Q: The target is a nucleotide-binding universal stress protein of the UspA family, from Desulfovibrionaceae: MKILMALDPFGDSKKVLDEAVRQAKSLNAMLTILAVAETFRDTEHDYAGLSGANEALFTQVRRKADAVKLEAIKHGVPPTVIVEAGPSPAQNILDWAEEEDADLIVMGHREKKGLDRFLLGSVTAKVIAHAQCSVFVVR

The starting binder is a nanobody, numbered sequentially along its chain: DVQLQASGGGSVQAGGSLRLSCVASQNLDIFDAMGWYRQVPGSQRERVALIIQDNINYAGSVEGRFTISRDNAKNSIYLQMNNLKPEDSAVYYCRATVFNHYWGQGTQVTVSS

Modelled complex:
Amino acid sequence: MKILMALDPFGDSKKVLDEAVRQAKSLNAMLTILAVAETFRDTEHDYAGLSGANEALFTQVRRKADAVKLEAIKHGVPPTVIVEAGPSPAQNILDWAEEEDADLIVMGHREKKGLDRFLLGSVTAKVIAHAQCSVFVVR
Amino acid sequence: DVQLQASGGGSVQAGGSLRLSCVASQNLDIFDAMGWYRQVPGSQRERVALIIQDNINYAGSVEGRFTISRDNAKNSIYLQMNNLKPEDSAVYYCRATVFNHYWGQGTQVTVSS
């Protein structure tokens, strides 16, 4: 059993992590945490992603992902962590779920604080529409 | 900048073995993931084997026949391919991931019946 948790590197991760840990324990599953740094590929050259400002972004996202990893370890579920850039975080999530044959994706209901608490974030909606495995959306 | 160099491809008869190598220009511990992918002309690249830290995943079509491994001292990952079949013929690419994907140049594997 393999669970992919999609981490919003700039949001509150507590509820999503708590659910991912609970599912991993219940299913005796391996946990992967994926943090995607959204970038605009149209304005970048092929390998420019590790220059200047992208280095700072990577460092910030890596720090958040590592903090969430430590919390998962405290709950007895040592995860693996992937930090990746991409212009479409939903596509990164879908691709990694396929690549590791994930049985479950765990992700949040909202990617950003919004005016309407009942709307799905665009990343979450796209993952639900295209995922080949079950998606657990945490409210 | 990360550079990967793949080698070890060649021609073998069905049932034969090959060992692919991929040498990285950086310490392997910097990567979140490393793996082997293959591509037949006209098709998309497909995952063959993937290491995420200590976790290893294989494509179902190669499980039990292929083994991925790493040697940190040589900055290298390997793919041992046993009991090769004609459908394993492809260009094999190594990939490493840290923030971005970095690809090797590919090595051709040809399996004749």

A: Every structure and binding effect here is a computational prediction, not a measurement.

Q: The binder's CDR2 residue Ile52 rests against target Thr80, Ile82, Trp96 and Glu100. Should I expect isoleucine 52 to valine to leave binding intact, or change it?

A: Change it, much for the worse: no reliable complex is predicted. Losing a methyl group may loosen the packing here. The starting design remains the template for the next mutant.

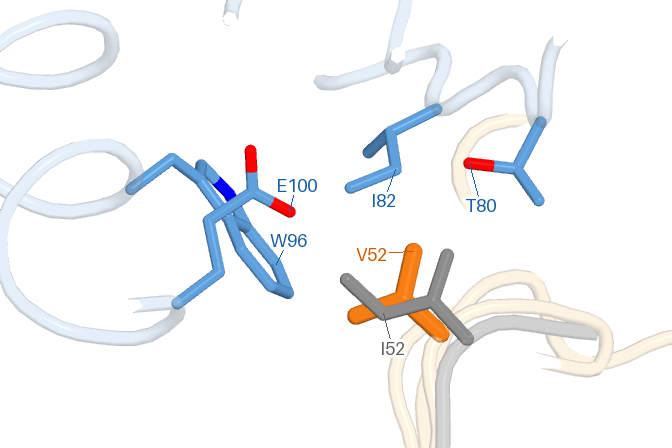
Isoleucine 52 to valine, overlaid on the earlier pose near Thr80, Ile82 and Trp96, with the old side chain gray, the new orange and target residues blue. Throughout, dashed lines are the polar contacts of just the one model drawn; some don't hold up in repeat predictions, and the text doesn't count them.

Q: In CDR3, Thr97 only grazes target Glu84 and Trp96. Explain what threonine 97 to tyrosine does.

A: It severely impairs predicted binding, leaving no dependable pose. The ring may be too bulky.

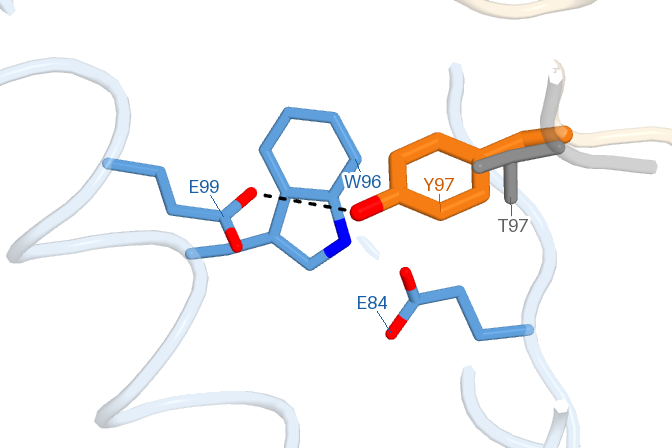
Threonine 97 to tyrosine, near target Glu84, Trp96 and Glu99.

Q: CDR3's Arg95 forms a salt bridge with target Glu99. Were the binder to carry arginine 95 to asparagine, how would it fare?

A: Likely far worse than the template, with no settled placement. Short, neutral asparagine cannot replace that charge pair.

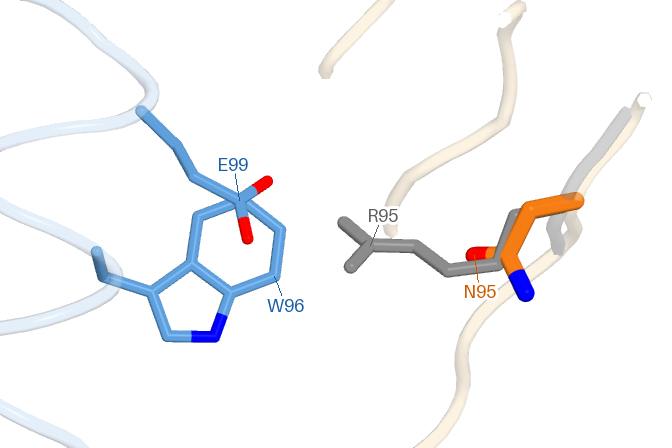
Arginine 95 to asparagine, overlaid near target Trp96 and Glu99.

Q: CDR1's Asp32 pairs with target Arg62, touches Ile82 and hydrogen-bonds to Val83's backbone. CDR2's Asn55 touches target Met30 and Thr80. Should I expect aspartate 32 to tyrosine with asparagine 55 to alanine to change binding?

A: Yes, the prediction is much worse, with no trustworthy complex. Losing the salt bridge is a plausible cause, but either substitution could contribute.

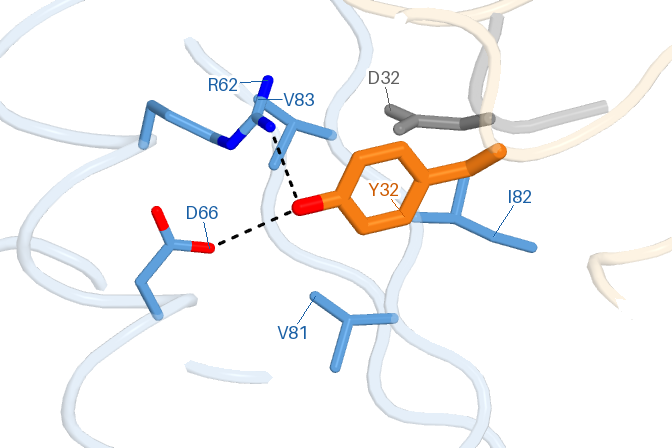
Aspartate 32 to tyrosine, near target Arg62, Ile82 and Val83.

Q: Explain what isoleucine 52 to asparagine with arginine 95 to glutamine does at the contacts around target Ile82 and Glu99.

A: It sharply impairs modelled binding, and no pose is convincing. One substitution puts a polar group on a hydrophobic patch and the other removes a charge; their effects cannot be separated.

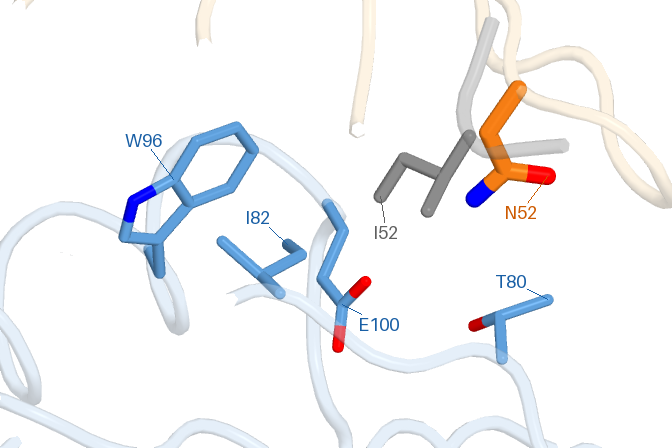
Isoleucine 52 to asparagine, overlaid near target Thr80, Ile82 and Trp96.

Q: CDR2's Asn57 hydrogen-bonds to target Lys2 and touches Glu100. How would asparagine 57 to histidine fare alongside threonine 97 to tyrosine, near target Trp96?

A: Likely far worse, again without a reliable pose. The tyrosine does this alone, so we learn little about histidine.

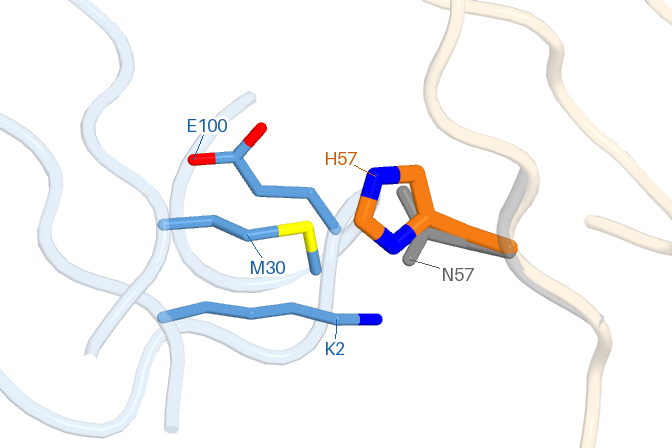
Asparagine 57 to histidine, overlaid near target Lys2, Met30 and Glu100.

Q: CDR3's Phe99 contacts target Ala37, Leu50, Phe58, Val83, Glu84 and Ala85, pairing backbones with Val83 and Ala85. Should I expect phenylalanine 99 to tyrosine to change binding?

A: Yes, for the better in the prediction, and this becomes the template. Tyrosine keeps both backbone bonds and the packing on target Phe58 and Val83, but loses the other contacts. Binder Thr97 settles against target Glu84, while binder Val98 leaves Phe58. These shifts do not clearly explain the gain.

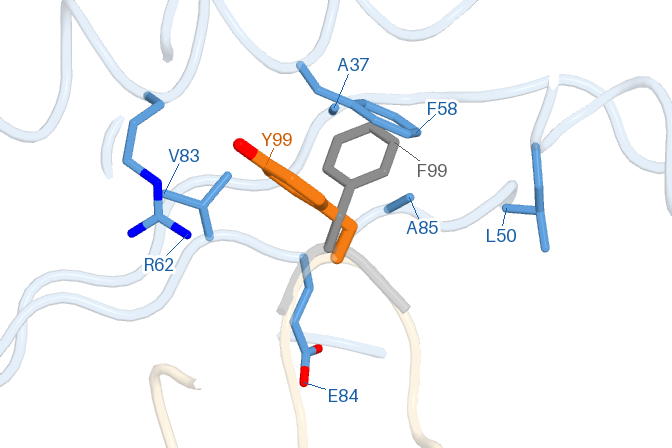
Phenylalanine 99 to tyrosine, near target Phe58, Val83 and Ala85.

Q: Binder Asn55 now touches target Met30, and Tyr99 lies on target Phe58 and Val83. Explain what asparagine 55 to leucine with tyrosine 99 to phenylalanine does.

A: It greatly impairs predicted binding, leaving the placement uncertain. The reversion undoes the previous gain, and leucine may add to the cost.

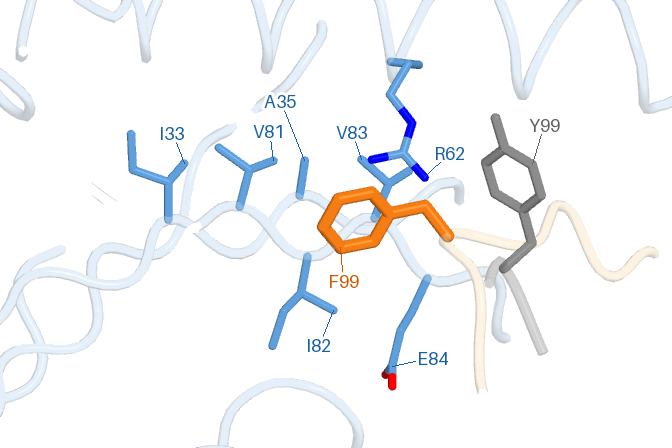
Tyrosine 99 to phenylalanine, overlaid near target Arg62, Ile82 and Val83.

Q: Ile52 still spans target Thr80, Ile82, Trp96 and Glu100, with Asn55 against target Met30. How would isoleucine 52 to valine with asparagine 55 to arginine fare?

A: Likely better than the template, and both carry forward. Valine keeps only target Thr80 and Ile82. Arginine lies along target Met30 and Thr80 and hydrogen-bonds to the Leu31 and Pro78 backbones, while binder Gln53 gains target Lys69 and Val81. This extra anchoring may offset the smaller valine, though neither substitution is tested alone on this template.

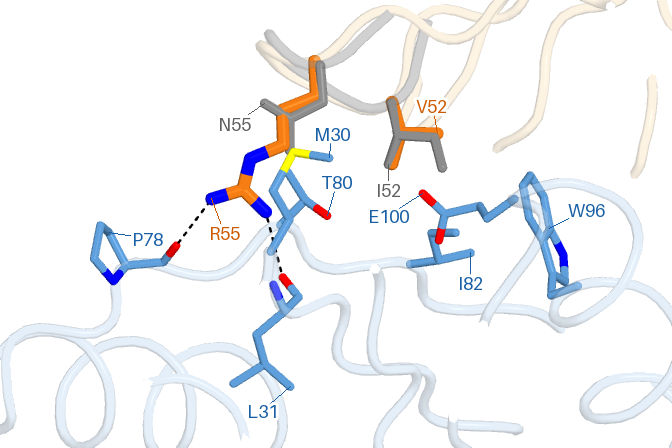
Isoleucine 52 to valine and asparagine 55 to arginine, near target Met30, Leu31, Pro78, Thr80 and Ile82.

Q: CDR3's His101 hydrogen-bonds to target Glu84 and touches Trp96. Should I expect histidine 101 to arginine to change binding?

A: Yes, it is predicted to improve, giving a new template. Arginine forms salt bridges with target Glu84 and Asp95, so its length and charge appear to suit this acidic pair. Binder Asn57 also gains a hydrogen bond to target Glu100, and binder Thr97 meets target Trp96.

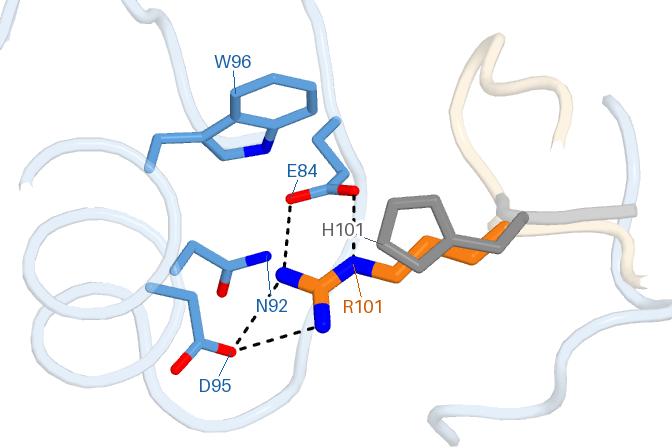
Histidine 101 to arginine, near target Glu84, Asp95 and Trp96.

Q: Arg55 holds the target's Leu31 and Pro78 backbones, and Arg95 pairs with target Glu99. Explain what arginine 55 to isoleucine with arginine 95 to histidine does.

A: It heavily impairs computed binding. Isoleucine keeps the packing without the hydrogen bonds, histidine finds no stable partner, and binder Arg101 loses target Asp95. Losing several polar anchors probably explains the drop.

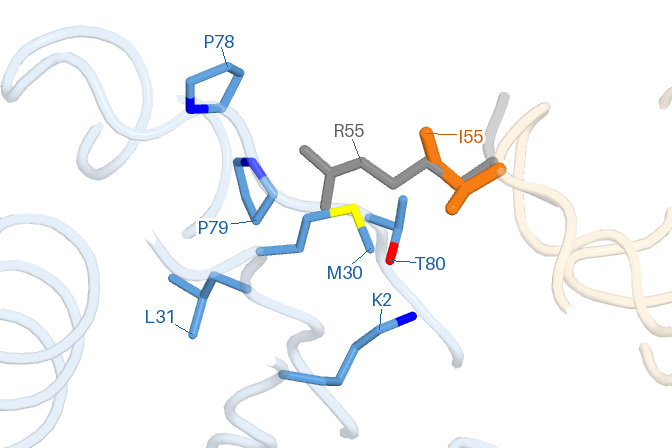
Arginine 55 to isoleucine, near target Met30, Leu31, Pro78 and Thr80.

Q: Asn57 bonds to target Glu100, close to Arg55's backbone contacts. How would arginine 55 to lysine with asparagine 57 to tyrosine fare?

A: Likely worse than the template. Tyrosine keeps that bond and packs against target Lys2, Met30 and Glu100, but lysine retains only Met30, and binder Gln53 loses target Lys69 and Val81. Positive charge alone may not replace arginine's hydrogen bonding, though tyrosine could share the blame.

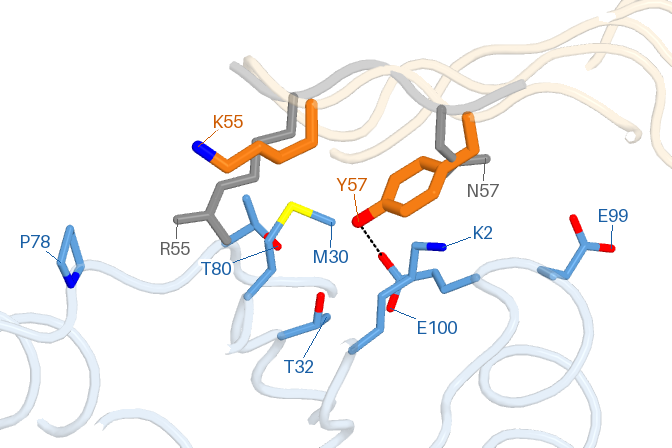
Arginine 55 to lysine and asparagine 57 to tyrosine, near target Lys2, Met30, Thr80 and Glu100.

Q: Asp32 still engages target Arg62, Ile82 and Val83. Should I expect aspartate 32 to valine to change binding?

A: Yes, it is predicted to be far worse. Valine keeps only target Ile82, and CDR2's contacts rearrange. The lost salt bridge and hydrogen bond suggest that this position needs its carboxylate.

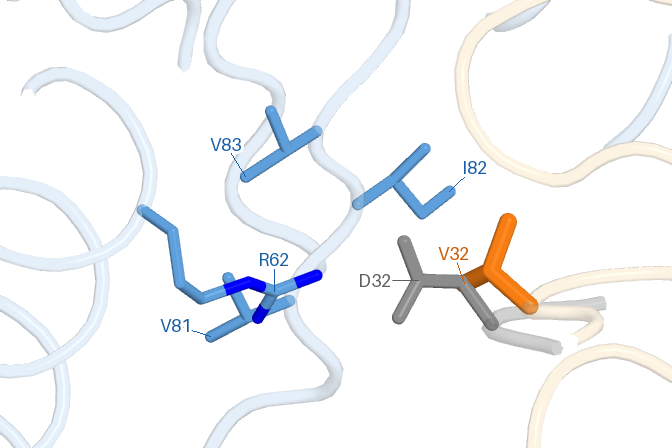
Aspartate 32 to valine, near target Arg62, Ile82 and Val83.

Q: CDR1's Ala33 sits against target Trp96. Explain what alanine 33 to phenylalanine does.

A: It badly impairs modelled binding, and no credible pose emerges. There is probably no room for a second ring.

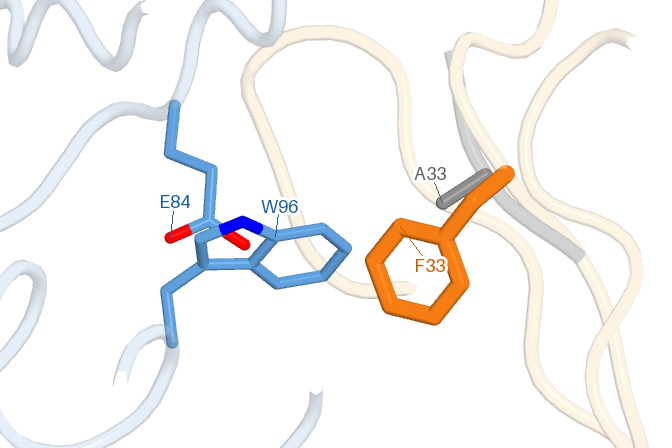
Alanine 33 to phenylalanine, near target Glu84 and Trp96.

Q: Arg55 bonds to the target backbone, while CDR3's Val98 just brushes target Arg62 and Val83. How would arginine 55 to glutamine with valine 98 to arginine fare?

A: Likely on par with the template, which stays. Glutamine keeps target Met30 and Thr80 without the backbone bonds, and the new arginine approaches the like-charged target Arg62. Binder Leu50 gains target Glu99, but the contacts hardly explain the tolerance. Arginine at 55 seems not to be indispensable.

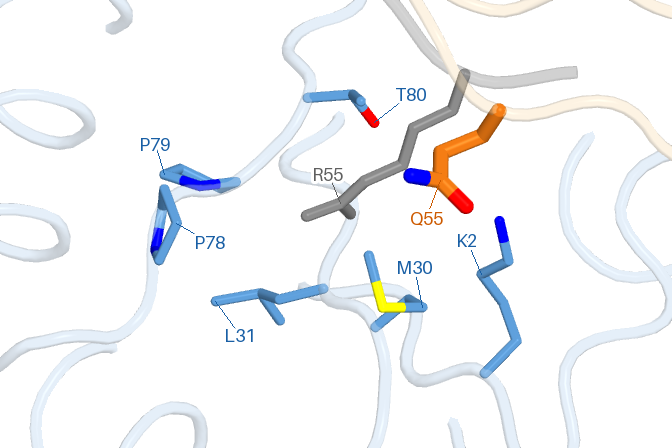
Arginine 55 to glutamine, near target Met30, Leu31, Pro78 and Thr80.

Q: Tyr99 rests on target Phe58 and Val83, with backbone bonds to Val83 and Ala85. Should I expect tyrosine 99 to arginine to change binding?

A: Yes, for the worse, as modelled. Arginine gains a salt bridge with target Glu55 and keeps Phe58 and Ala85, but loses Val83. The ring's fit apparently matters more than the added charge pair.

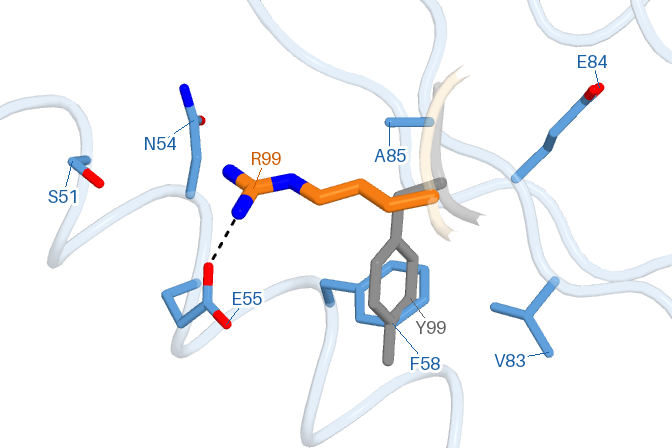
Tyrosine 99 to arginine, near target Glu55, Phe58, Val83 and Ala85.

Q: Arg55 reaches target Leu31 and Pro78, and Arg101 bridges target Glu84 and Asp95. Explain what arginine 55 to asparagine with arginine 101 to asparagine does.

A: It impairs predicted binding. Asn55 scarcely reaches target Met30 and Thr80, and Asn101 keeps just a hydrogen bond to target Glu84. Binder Arg95 picks up target Glu84 and Trp96, apparently too little to offset the two shortened side chains.

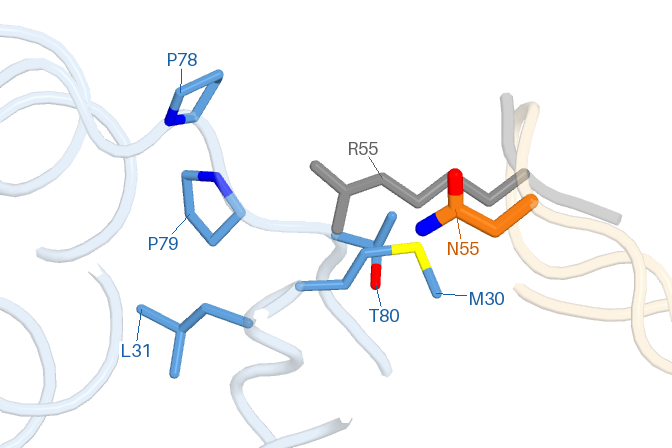
Arginine 55 to asparagine, near target Met30, Leu31, Pro78 and Thr80.

Q: Which design comes out best?

A: The one carrying isoleucine 52 to valine, asparagine 55 to arginine, phenylalanine 99 to tyrosine and histidine 101 to arginine. It is predicted to bind far better than the start, with a confidently modelled interface: DVQLQASGGGSVQAGGSLRLSCVASQNLDIFDAMGWYRQVPGSQRERVALIVQDRINYAGSVEGRFTISRDNAKNSIYLQMNNLKPEDSAVYYCRATVYNRYWGQGTQVTVSS

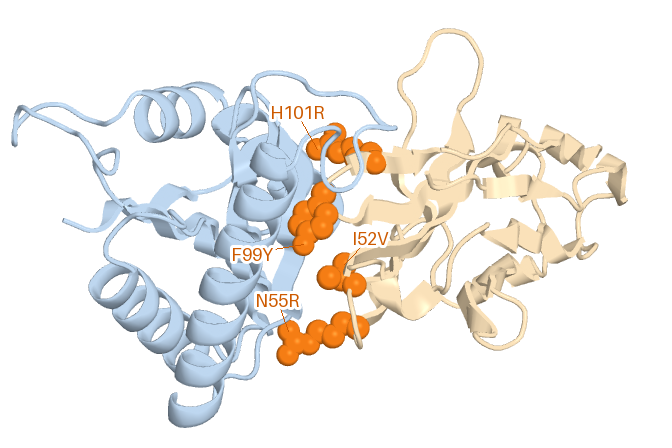
The final complex, with the target pale blue, the binder pale orange and the substituted side chains as orange spheres.

Q: What does this target want from a binder?

A: The predictions favor complementary charges: binder Asp32 against target Arg62, binder Arg95 against target Glu99, and binder Arg101 between target Glu84 and Asp95. Framework residues Tyr37 and Arg47 also engage target Glu99, though neither is varied.

They favor tyrosine at binder position 99, its ring on target Phe58 and its backbone paired with the target strand at Val83 and Ala85. Position 52 suits a branched hydrophobic residue against target Ile82, with valine succeeding only alongside Arg55 and Tyr99. Position 55 suits a long hydrogen-bonding side chain over target Met30 and Thr80, arginine or possibly glutamine.

They disfavor bulky rings at binder positions 33 and 97 beside target Trp96, removing the charges at 32 or 95, and trading the ring at 99 for arginine.